User: My target is a lipocalin-like domain-containing protein from Hyphomicrobiales: MAKVPAFAKAFAGRWRIVGMDVWDNDFLDLVEEAHLTLTGEADGEIAFGALKGFLDVRYGSRDGAACAEFSWEGNDDNDPASGRGWVVLGTAGRLVGHFYIHDGDDSGFVCERS

My starting design is a 72-residue minibinder: SSEEEEARIRKAIAKVFYALFRLRKQLEEELGDSEEGREILRKAIDAFKERYGGFLTEFAKRAVKVLEESVQ

The two are predicted to dock like this:
Amino acid sequence: MAKVPAFAKAFAGRWRIVGMDVWDNDFLDLVEEAHLTLTGEADGEIAFGALKGFLDVRYGSRDGAACAEFSWEGNDDNDPASGRGWVVLGTAGRLVGHFYIHDGDDSGFVCERS
Amino acid sequence: SSEEEEARIRKAIAKVFYALFRLRKQLEEELGDSEEGREILRKAIDAFKERYGGFLTEFAKRAVKVLEESVQ
């Protein structure tokens, strides 16, 4: 199991998903307030629309920025689903990243700390 | 088996929902809040409901209601 770098603590917490490139907030918040929740370790979860996923997170860098990269698995409504994504920690205290649904759509997304 | 066929239908329906919400966003960006854009989306929603209305989950019914309200 890879060692967790000290900067991973900056990702820990509940993050509100405030937007996605391809879907509006009324869809994102259809079931519950859309969120990305990270522990600063390997665990995490994401929810938006009817999608709920458990994360497996690895911390590193992407283009010189601290990054949390992950795979996820869970359900989209009642349908088993999985995929991947990543977020980088921006200077304004936001997370910016991209989310991929396996055999499905993908979108950029932005989070703010709750 | 019929269970596998149902799962394929549900997955297809889910993909169409993501596509419908994406379509709504693109229409707003290209045409603004216009009757032309609403009519295009309304027709897409109606066609979807006619073909798949009997297969919708509770979430899918809720999602259709959100889409329909946006084209009133």

Where does it sit?

Advisor: Its first and third helices meet a site made mostly of loops, where acidic target residues, including D24, D76, D77, D103 and D105, accompany hydrophobic W23, F27, L30 and V31. All structures and binding effects here are computed, not measured.

User: Binder F21 rests against target F27. Would I regret ordering F21I?

Advisor: Probably; predicted binding gets far worse. No reliable binding arrangement emerges, perhaps because isoleucine cannot reproduce the contact between aromatic rings.

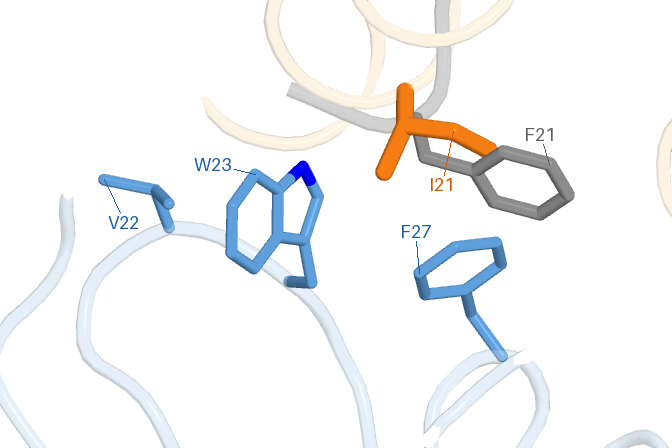
F21I overlaid on the starting pose, with the old side chain gray, the new one orange, and target V22, W23 and F27 blue. Each close-up shows one of several predicted models, with close polar atoms joined by dashes; the text follows the consensus of the predictions, so the two can differ.

User: Binder K11 forms a salt bridge with target D103. Sort K11Y into a bin: stronger binder, weaker binder or no change.

Advisor: Much weaker, as predicted. The mutant has no convincing placement, and losing a positive charge beside this acidic surface may be why.

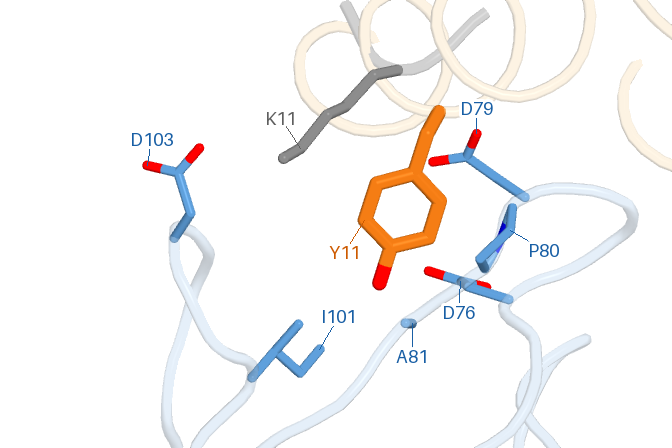
K11Y overlaid on the starting pose, near target D79, P80 and D103.

User: Binder F59, in helix 3, touches target V31, A50 and D77. What does F59I do to binding?

Advisor: It strengthens predicted binding, so this mutant becomes the baseline for further swaps. I59 keeps the same partners. Binder F17 gains contact with target F27 and A50, and binder Y18 hydrogen-bonds to the target's A50 backbone, though some contacts with target I101 and D103 go. The smaller side chain may let helix 1 settle differently.

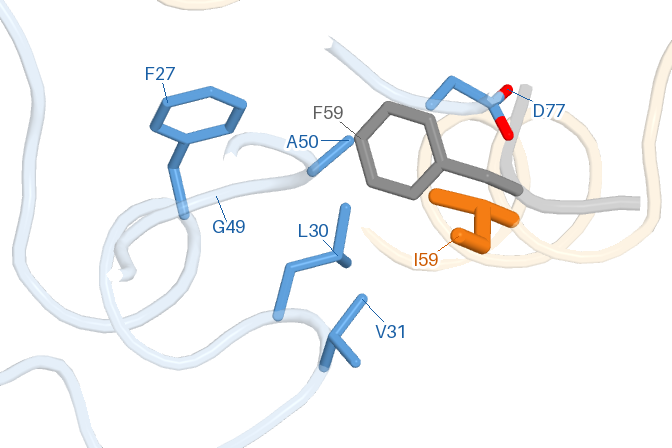
F59I beside target V31, A50 and D77.

User: Binder loop residue T57 touches target D77 and hydrogen-bonds to it. After T57S, does binding go down?

Advisor: No, it stays about level in the prediction, and the baseline keeps T57. Serine preserves the hydrogen bond without the packing, suggesting that the hydroxyl matters more than the methyl.

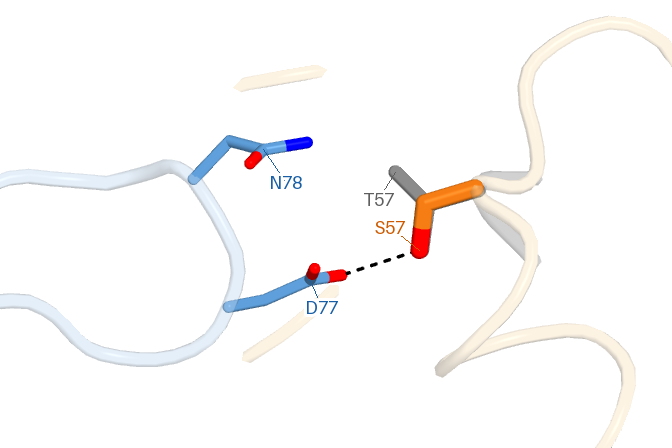
T57S beside target D77 and N78.

User: F21L replaces the binder ring lying against target F27. Is my colleague right that it binds more poorly than the baseline?

Advisor: Yes, it is predicted to bind far more poorly, with no dependable docked structure. Leucine is hydrophobic too, so the flat ring seems to be what is missing.

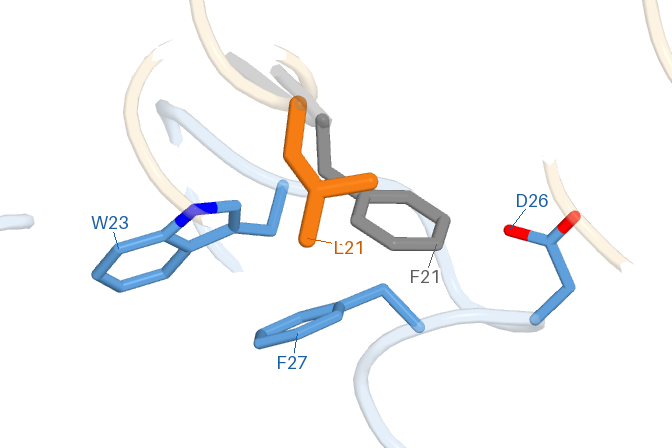
F21L overlaid on the baseline pose, near target W23, D26 and F27.

User: Binder F17 now contacts target F27 and A50. Does F17D tighten or loosen the modelled complex?

Advisor: It loosens it greatly, leaving the binder's position uncertain. Aspartate probably suffers from facing hydrophobic residues on an already negative surface.

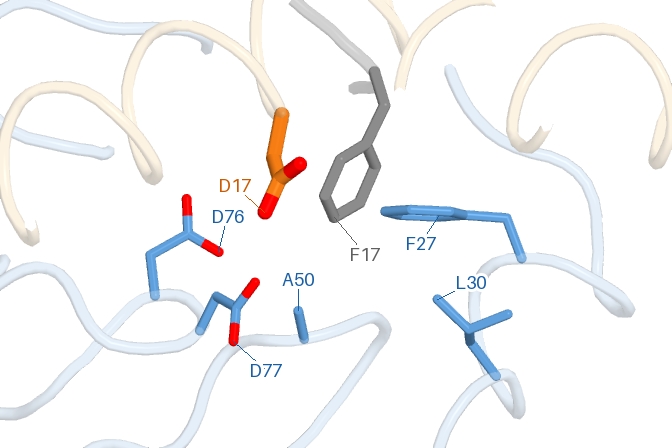
F17D overlaid on the baseline pose, near target F27, A50 and D76.

User: Binder R62 lies against target L30 and hydrogen-bonds to its backbone. Is R62P an order I'd regret?

Advisor: Probably; computed binding is far worse, and no trustworthy complex forms. Proline cannot donate that hydrogen bond and may also distort helix 3.

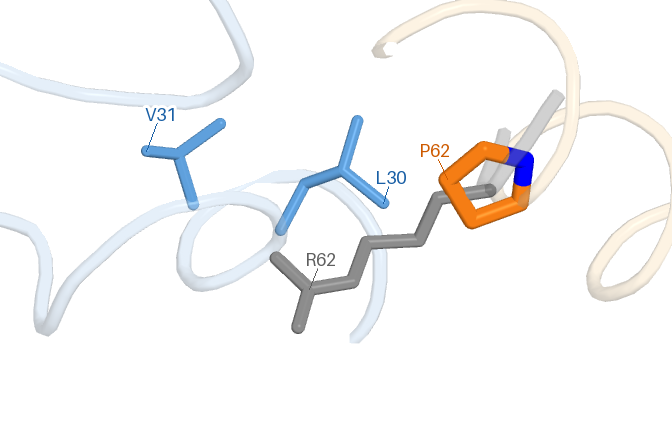
R62P beside target L30 and V31.

User: In this baseline, binder K11 leans on target D79. Which bin does K11Y fall into here: stronger, weaker or unchanged?

Advisor: Weaker, by prediction. Y11 still touches target D79, while binder R22 loses contact with target W23. Again, a neutral ring appears to suit this acidic region less than a positive charge.

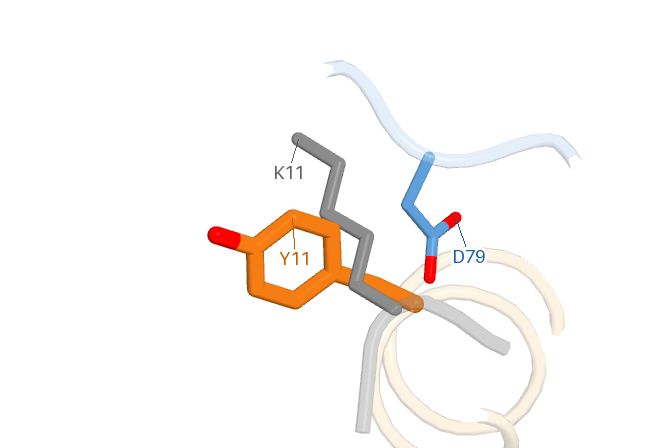
K11Y beside target D79.

User: What does F21S do to binding, given that binder F21 contacts target F27?

Advisor: It sharply weakens predicted binding. The mutant cannot be placed with confidence, presumably because small, polar serine leaves the target's ring uncovered.

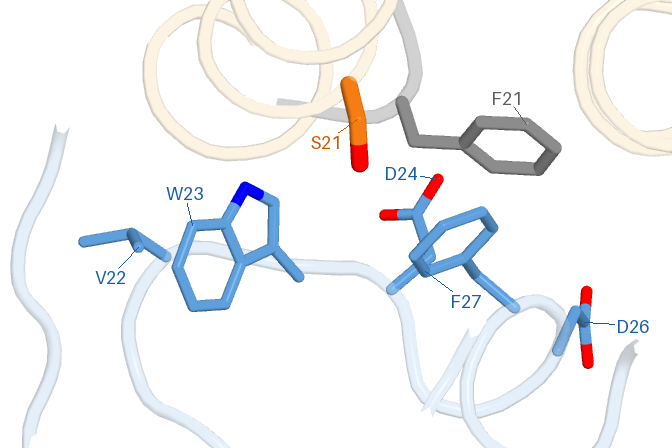
F21S beside target W23, D26 and F27.

User: With F21W at that same spot against target F27, does binding drop?

Advisor: No, modelled binding stays roughly level, so F21 remains. W21 touches target F27 and also D26. Elsewhere, salt bridges form to target D79 and D103 while contacts with target A50 are lost. An aromatic ring looks like the requirement, with no clear reward for extra size.

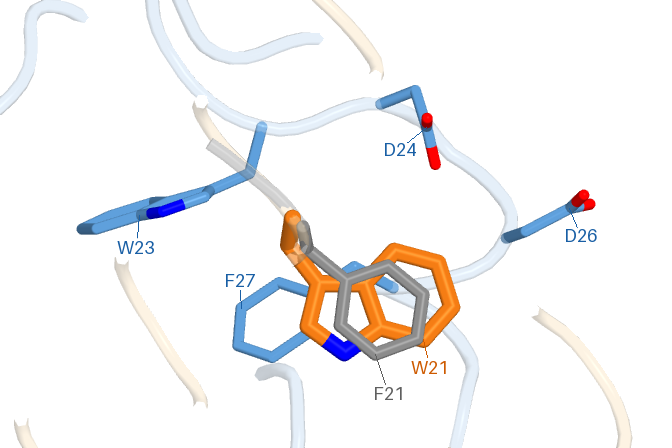
F21W beside target D24, D26 and F27.

User: Binder Y18 nestles among target W23, F27 and D76, hydrogen-bonding to W23, D76 and the backbone of A50 and L51. My colleague expects Y18I to bind worse than the baseline. Is that so?

Advisor: Yes, far worse in the prediction. I18 still touches target W23 and F27 but makes none of those hydrogen bonds, so hydrophobic contact alone seems insufficient here.

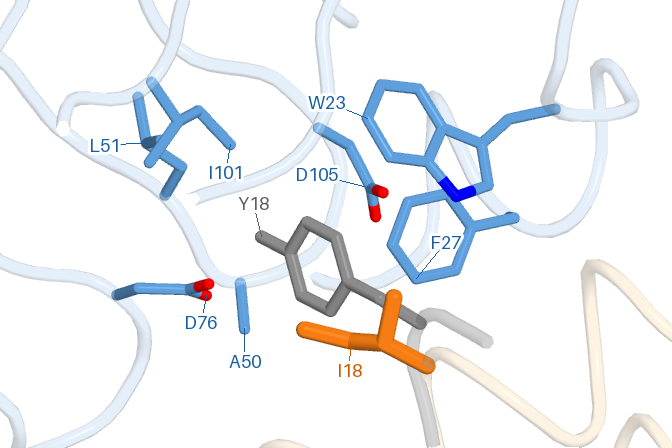
Y18I among target W23, F27, A50, L51 and D76.

User: Binder R62 holds target L30 through packing and a hydrogen bond. Does R62S tighten or loosen the computed complex?

Advisor: It loosens it severely, with no well-defined arrangement left. Since serine fares badly as well as proline, losing arginine's reach to the target is a plausible shared cause.

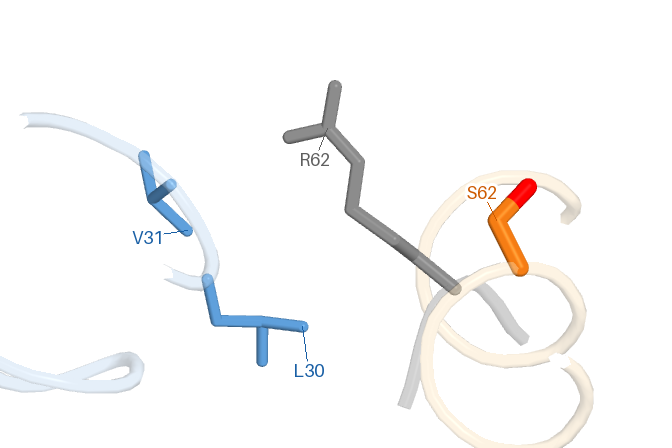
R62S overlaid on the baseline pose, near target L30 and V31.

User: Would I regret Y18R, which replaces the binder tyrosine sitting among target W23, F27 and D76?

Advisor: No, predicted binding improves greatly, and this becomes the baseline. R18 keeps the contacts with target W23 and F27, gives up the hydrogen bonds to target A50 and L51, and forms salt bridges with target D76 and D105. Arginine's long stem can pack while its charged tip pairs with the acids, which likely explains the gain.

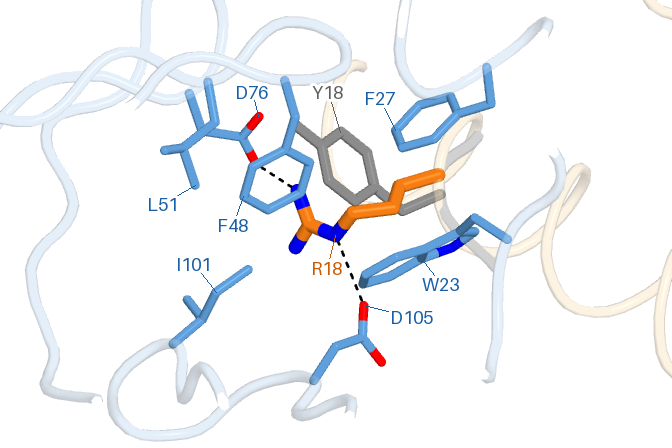
Y18R among target W23, F27, D76 and D105.

User: Binder R38, in helix 2, makes no lasting target contact. Sort R38K: stronger, weaker or no change?

Advisor: No appreciable change is predicted, and R38 stays. Lysine also sits clear of the target and keeps the charge, so it probably alters little.

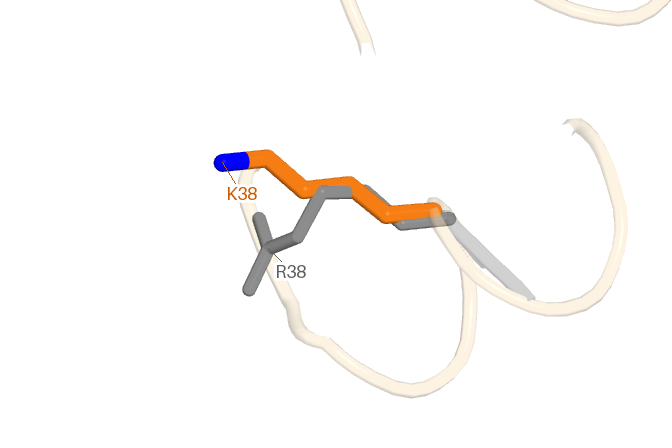
R38K, with no target residue close enough to draw.

User: Binder F17 now touches target F27, L30 and A50. What does F17I do to binding?

Advisor: It strengthens computed binding and joins the baseline. I17 only grazes target F27, so its own contacts don't explain the gain. However, binder R10 now meets target N78, binder K11 forms a salt bridge with target D79, and binder A14 touches D79 too. Less bulk may let helix 1 lean toward that loop, although some packing on target D26 and F27 is lost.

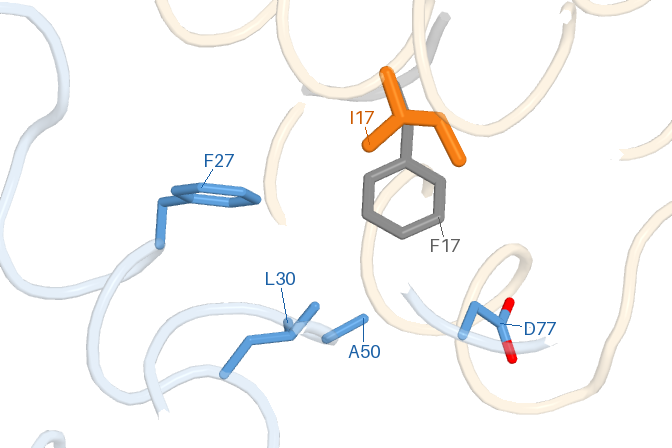
F17I beside target F27, L30 and A50.

User: Binder A63 touches target L30. After A63F, does binding fall?

Advisor: No, it is expected to stay about level, and A63 is kept. The ring adds contacts with target F27, V31, G49 and A50, but binder I59 and R62 stop packing against target V31 and L30, respectively. The gains and losses may cancel.

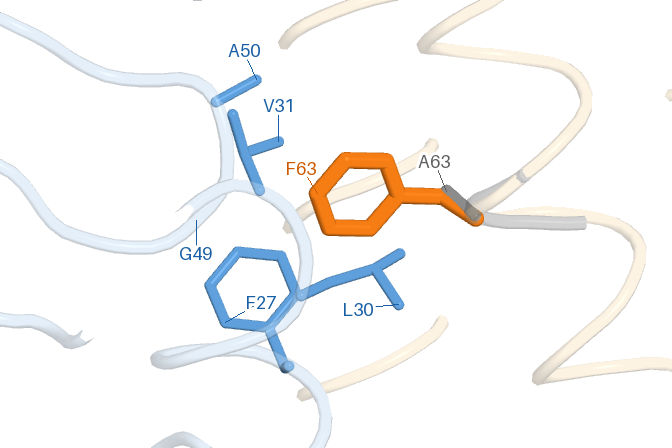
A63F among target F27, L30, V31, G49 and A50.

User: Binder I59 sits against target V31 and D77. Does I59P bind more poorly than the baseline, as my colleague thinks?

Advisor: Yes, the prediction agrees. P59 keeps those partners, but binder A14 loses target D76 and D79, and binder K15 loses its salt bridge to target D103. Proline's constrained backbone may shift how the whole binder sits.

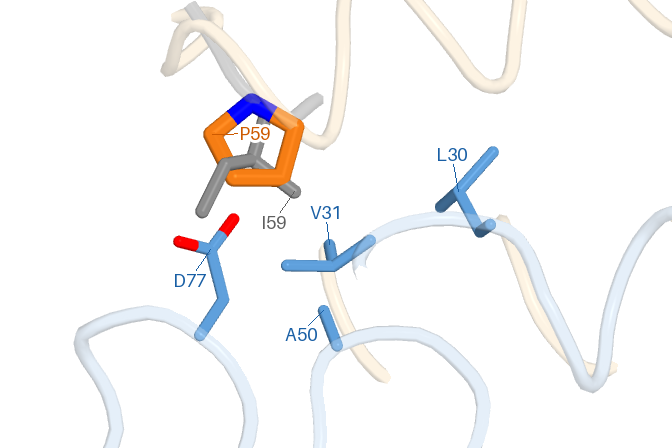
I59P beside target V31, A50 and D77.

User: Back at binder A63, against target L30, does A63W tighten or loosen the modelled complex?

Advisor: It loosens it. W63 reaches target F27, L30, G49 and A50, while binder A14 loses target D76. Tryptophan may be too bulky for a space that tolerates phenylalanine.

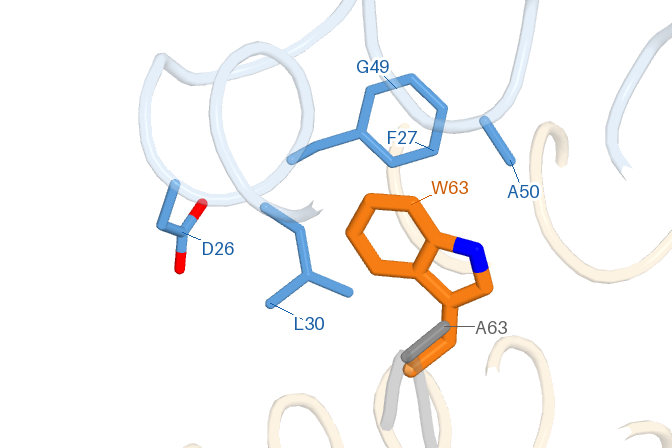
A63W among target F27, L30, G49 and A50.

User: Which design ranks highest overall?

Advisor: The mutant combining F59I, Y18R and F17I has a confidently modelled interface and is predicted to bind far better than the start: SSEEEEARIRKAIAKVIRALFRLRKQLEEELGDSEEGREILRKAIDAFKERYGGFLTEIAKRAVKVLEESVQ

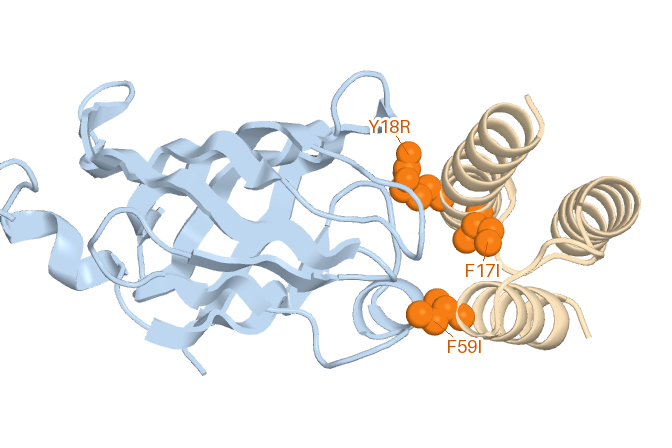
The whole final complex, with the target pale blue, the binder pale orange and side chains that differ from the start as orange spheres.

User: What does this target want from a binder?

Advisor: The predictions favor positive charge along helix 1, above all arginine at 18, paired with target D76 and D105, and lysine over tyrosine at 11. Binder K15, R22, R24 and K25 also form salt bridges, though no swap tests them. The predictions also favor an aromatic ring at 21 against target F27, arginine at 62 against target L30, and isoleucine over phenylalanine at 17 and 59. Threonine or serine serves at 57, and alanine is enough at 63.

They argue against nonaromatic residues at binder position 21, aspartate at 17, a purely hydrophobic side chain at 18, proline at 59 or 62, serine at 62 and tryptophan at 63.